# Nanobody edits against a Nonomuraea anti-sigma regulatory factor

The target was the anti-sigma regulatory factor (Ser/Thr protein kinase) from Nonomuraea, possibly a single domain of it.

Target sequence: MKTLRFRLPDLPQVRQFVEEGARGAGMPEEAIADFVIAVNEVATNAVTHGTTDGQVRLWPDGDEIVVEVHDNGIWKPGPMPGSVGGMGLWVARMLALDLSLRVGDHGSTVVMRFQGKG

Starting nanobody, numbered sequentially like the target: QVQLQESGGGLVQAGGSLRLSCTTSGLTDRMNIVSWFRQAPGEEREFVGAITIRRGSTDYADSVKGRFTISRDNAKNTFYLQMNSLKTEDTAVYYCAAFVLLSVIDPVTRFYWGQGTQVTVSS

All structures and effects on binding were predicted by computation, and none was measured by experiment.

## Step 1: R55->I and T109->Y

In the R55->I, T109->Y variant, predicted recognition of the target was poorer than for the starting design, which was the first template. In CDR2, R55 had hydrogen-bonded to the backbone of target A96, which an isoleucine side chain cannot do. In CDR3, T109 had only grazed target E41. The variant could not be placed reliably on the target, and either edit could have been responsible.

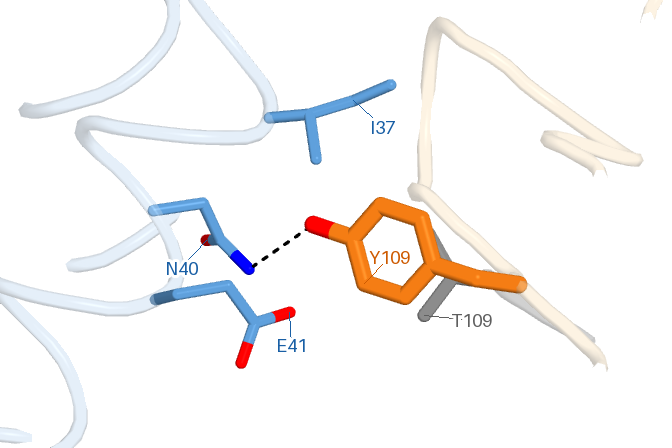
T109->Y near target I37, N40 and E41, with the old side chain in gray, the new one in orange and target residues in blue. In every panel, a dashed line is a polar contact in that particular model; the text goes by what most predictions agree on, which may be fewer bonds.

## Step 2: A50->M and R55->Y

Together, A50->M and R55->Y made predicted binding much weaker. A50 in CDR2 had rested against target W90, where methionine may have been too long, and tyrosine may have been unable to reproduce the bond from R55 to target A96. Without a dependable model of the complex, both explanations remained conjecture.

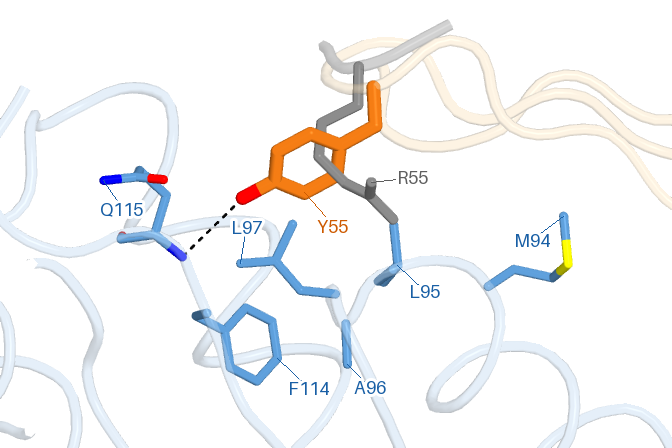
R55->Y beside target M94, L95, A96, L97 and Q115.

## Step 3: S35->R and R54->K

The computed effect of S35->R with R54->K was unfavorable. S35 in CDR1 had lain at the edge of target W90, and R54 in CDR2 against target A31. Lysine kept the positive charge, whereas arginine at 35 brought new bulk and charge near an aromatic ring. That made S35->R the likelier cause, although the edits were not separated and the variant's binding mode was uncertain.

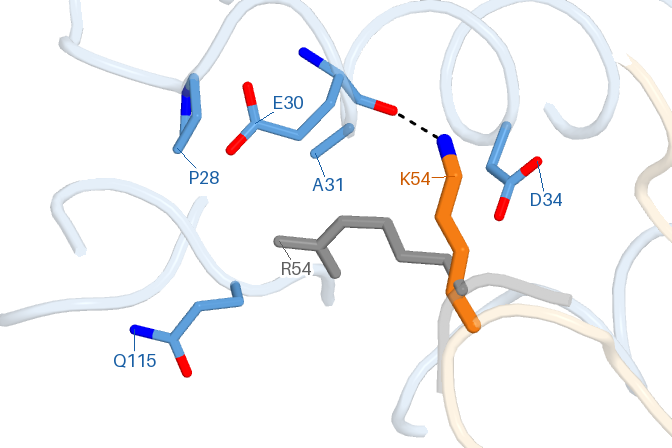
R54->K with target P28, E30, A31, D34 and Q115.

## Step 4: T52->L

With T52->L, the template was roughly matched as a predicted binder. Threonine at this CDR2 position had touched target M94. Leucine reached both M94 and L95, and binder S35 settled against target W90. Leucine suited these nonpolar helix residues, but the added contact brought no clear gain and the edit was not kept.

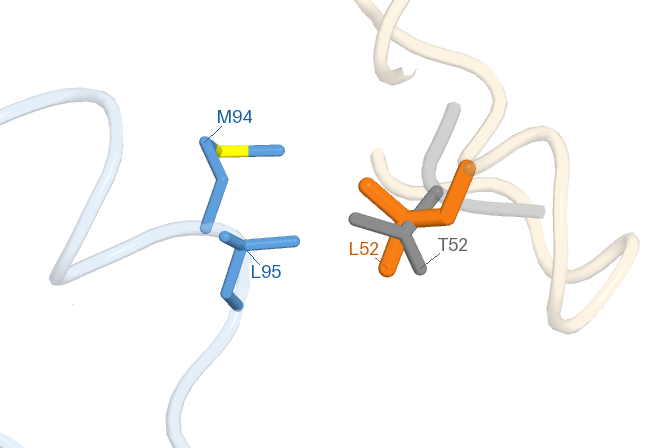
T52->L next to target M94 and L95.

## Step 5: A50->L and D59->Y

In the A50->L, D59->Y variant, modelled recognition was far poorer. The original CDR2 residues had lain against target W90 and M94, respectively, and no trustworthy arrangement emerged for their replacements. Enlarging both may have crowded this face of the target helix.

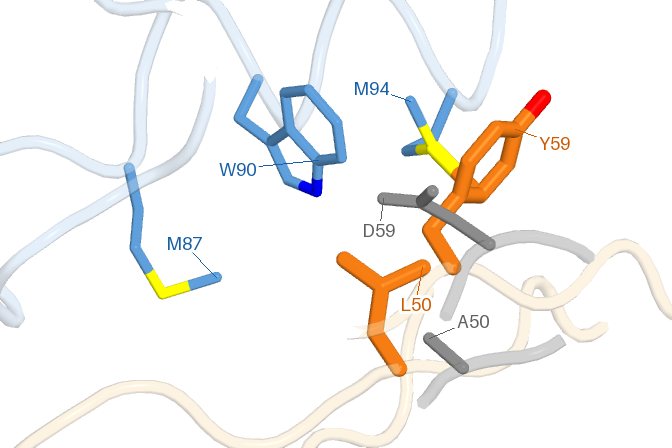
D59->Y and A50->L facing target M87, W90 and M94.

## Step 6: A50->S

A50->S alone made predicted binding weaker, and the complex could no longer be modelled with confidence. Serine adds only a hydroxyl to the alanine that had met target W90. Taken with the methionine and leucine variants, this suggested a snug, nonpolar site with little tolerance for extra size or polarity.

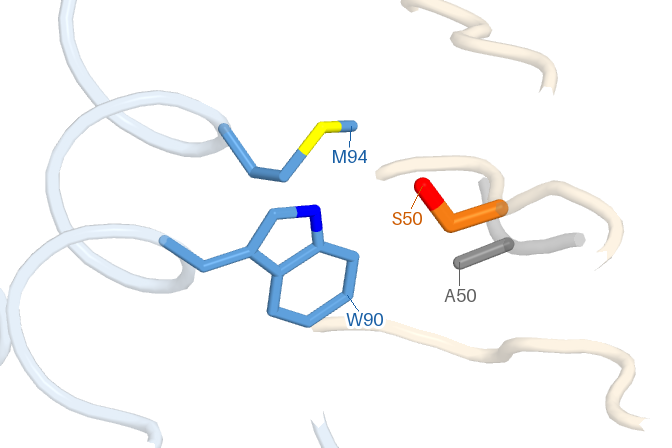
A50->S near target W90 and M94.

## Step 7: A50->S and V104->F

The predicted effect of A50->S with V104->F was unfavorable. V104 in CDR3 had made no consistent contact with the target, and the variant's position was again unresolved. The phenylalanine evidently did not make up for placing serine at the site facing target W90.

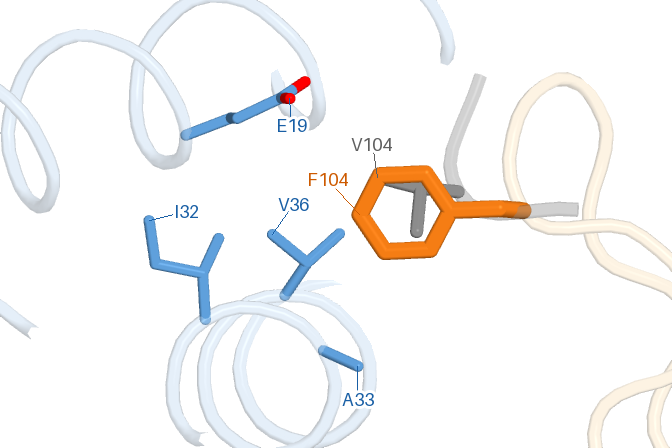
V104->F with target E19, I32, A33 and V36.

## Step 8: T52->L and L101->Y

With T52->L and L101->Y, the template was about equalled in predicted binding. L52 again reached target M94 and L95, while Y101 in CDR3 kept the leucine's contact with target I37. Binder F99 gained contact with target E41, but two polar links disappeared: the hydrogen bond from binder N32 to target D34, and the salt bridge from binder D106 to target R15. Gains and losses may have cancelled, and neither edit was kept.

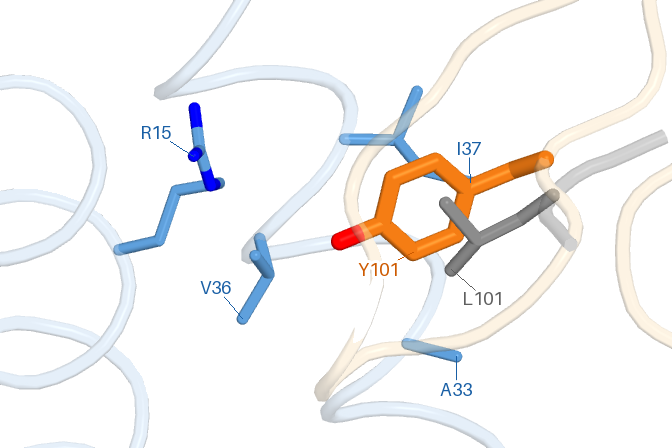
L101->Y beside target R15, A33, V36 and I37.

## Step 9: D59->E

In the D59->E variant, predicted recognition was intact. The longer acid lay against target M94 as aspartate had, and framework W113 of the binder picked up target V84. The site appeared to accept either acid, and the template kept D59.

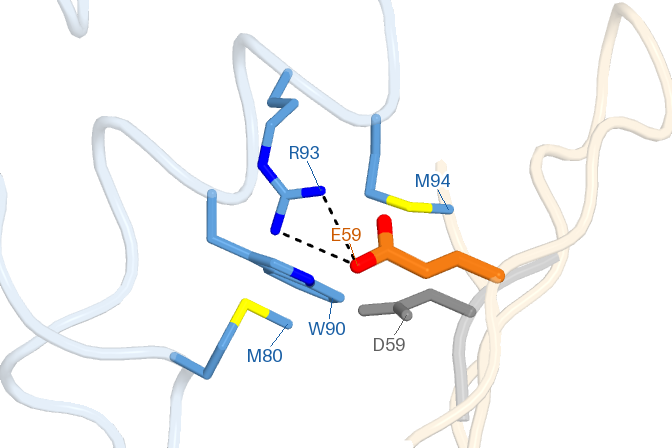
D59->E with target M80, W90, R93 and M94.

## Step 10: T52->S

T52->S made predicted binding little different and was not adopted. Serine still touched target M94 despite lacking the threonine's methyl group. Since leucine had also been neutral, this contact seemed to depend little on side-chain size or polarity.

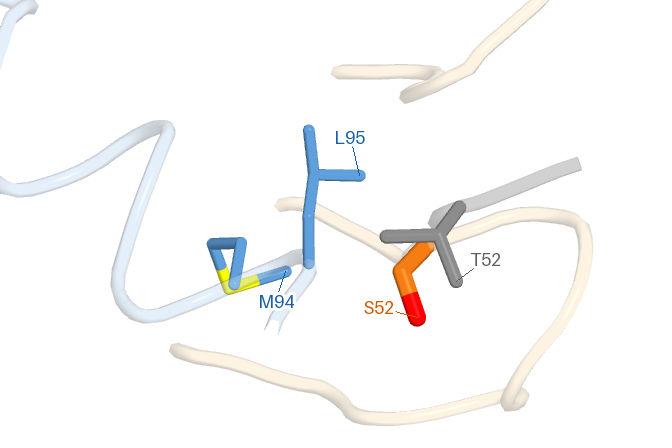
T52->S next to target M94 and L95.

## Step 11: R54->Q

The computed effect of R54->Q was essentially null. The contact shifted from target A31 to the neighboring E30 on the same helix. A positive charge at 54 thus seemed dispensable in this template, despite the acidic surroundings. R54 stayed.

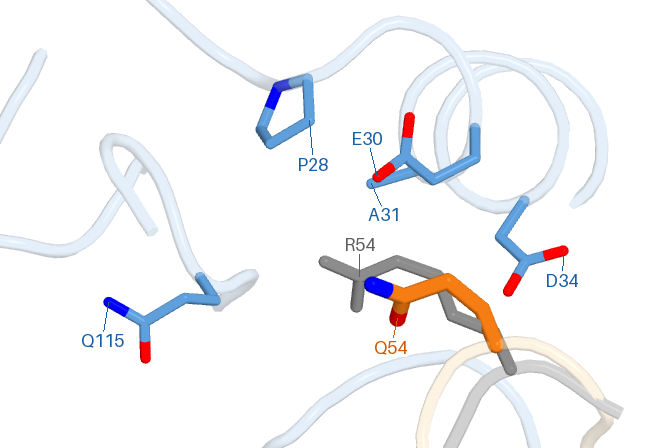
R54->Q among target P28, E30, A31, D34 and Q115.

## Step 12: F99->L and F111->W

With F99->L and F111->W, both in CDR3, the template was far outperformed as a predicted binder. L99 kept the phenylalanine's contact with target V91. F111 had touched target M87, and the larger W111 reached both M87 and W90. The indole plausibly covered more of this hydrophobic patch, perhaps with the smaller leucine making room, but neither edit was tested alone. The pair became the new template.

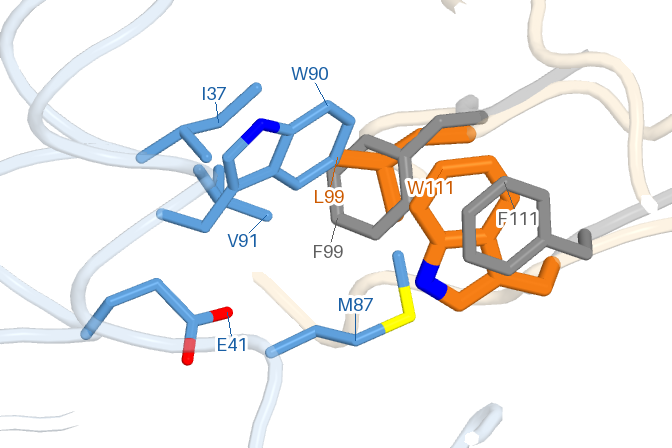
F111->W and F99->L with target I37, E41, M87, W90 and V91.

## Step 13: R55->Y and V104->E

In the R55->Y, V104->E variant, predicted recognition was far poorer. In the new template, R55 had hydrogen-bonded to the backbone of target M94 and A96 and leaned on L97. Y55 merely brushed target Q115, and binder R54 lost its hydrogen bond to that residue. V104 had touched target E19, whereas E104 held no stable contact, possibly through repulsion between the acids. Every variant lacking R55 had fared worse, which suggested that its backbone bonds mattered, though each carried a second edit.

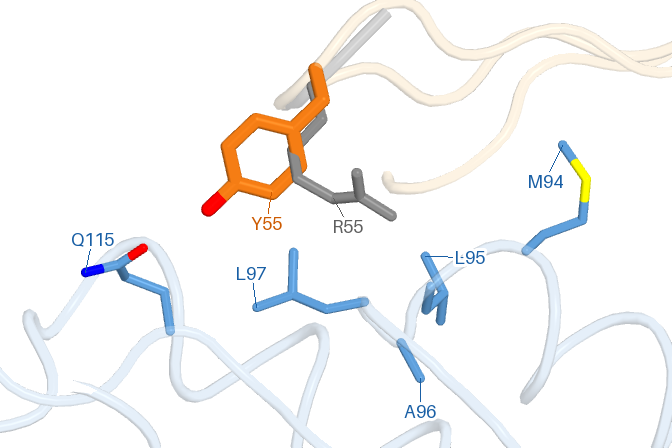
R55->Y beside target M94, L95, A96, L97 and Q115.

## Step 14: I33->K and D106->N

I33->K with D106->N made predicted binding much weaker. I33 in CDR1 had nestled against target V91 and L95, a poor environment for a charged lysine. Neutral asparagine could not preserve the salt bridge from D106 to target R15. No reliable complex was obtained, but that bridge had vanished in step 8 without a net penalty, hinting that I33->K was the more damaging edit.

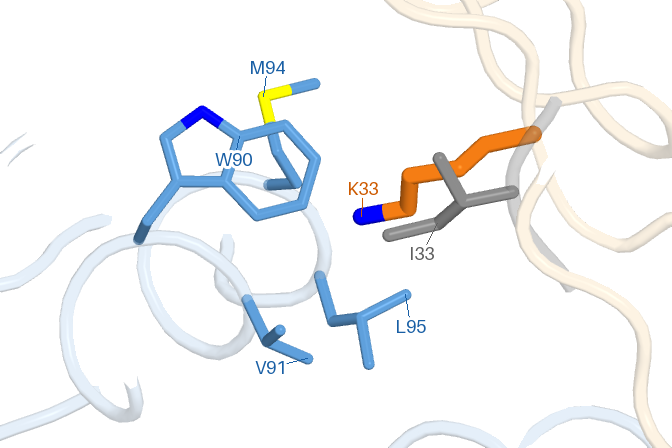
I33->K facing target W90, V91, M94 and L95.

## Step 15: N32->R

The predicted effect of N32->R was favorable. In CDR1, N32 had hydrogen-bonded to target D34 and touched I37, while R32 formed a salt bridge with D34. The charge pairing apparently outweighed losing the I37 contact, the hydrogen bond from binder D59 to target W90, and the contact of binder L101 with target A33. The edit was carried forward.

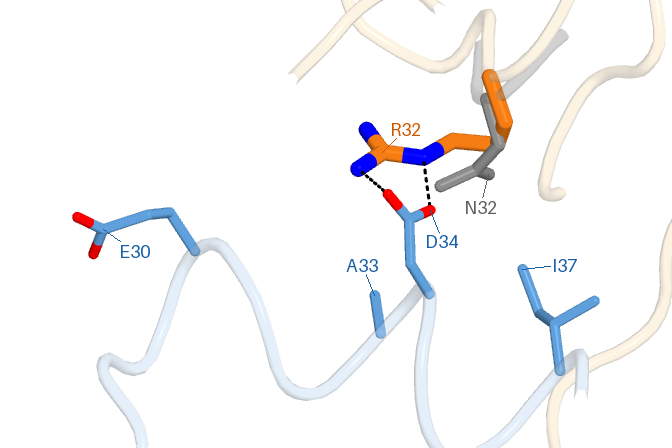
N32->R with target E30, A33, D34 and I37.

## Final design

The best design combined N32->R, F99->L and F111->W. It was predicted to bind far better than the starting nanobody, with a confidently modelled interface.

Final sequence: QVQLQESGGGLVQAGGSLRLSCTTSGLTDRMRIVSWFRQAPGEEREFVGAITIRRGSTDYADSVKGRFTISRDNAKNTFYLQMNSLKTEDTAVYYCAALVLLSVIDPVTRWYWGQGTQVTVSS

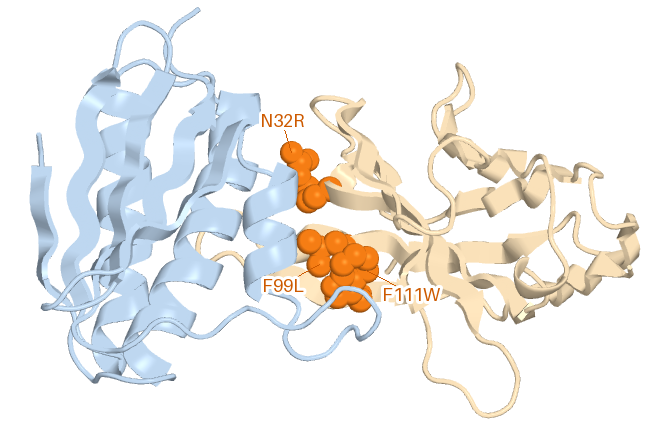
The final complex, with the target in pale blue, the binder in pale orange and the side chains that differ from the start as orange spheres.

## What the predictions favor

The predictions favored nonpolar coverage of the target helix bearing W90, V91, M94 and L95. Binder F47, A50 and W111 met W90, I33 met V91 and L95, and L99 met V91. The largest gain came from pairing leucine at 99 with tryptophan at 111, and alanine was preferred at 50.

Around that core, the predictions favored arginine at binder 32 opposite target D34, and retaining R55 for hydrogen bonds to the target backbone from M94 to A96. Binder D106 paired with target R15, while L101 and T109 covered target I37. Binder positions 52, 54 and 59 tolerated some substitutions without gain.

The clearest edit to avoid was serine at binder 50. Bulk at 50, positive charge at 33 or 35, and replacement of R55 were also disfavored, although only on the evidence of paired edits.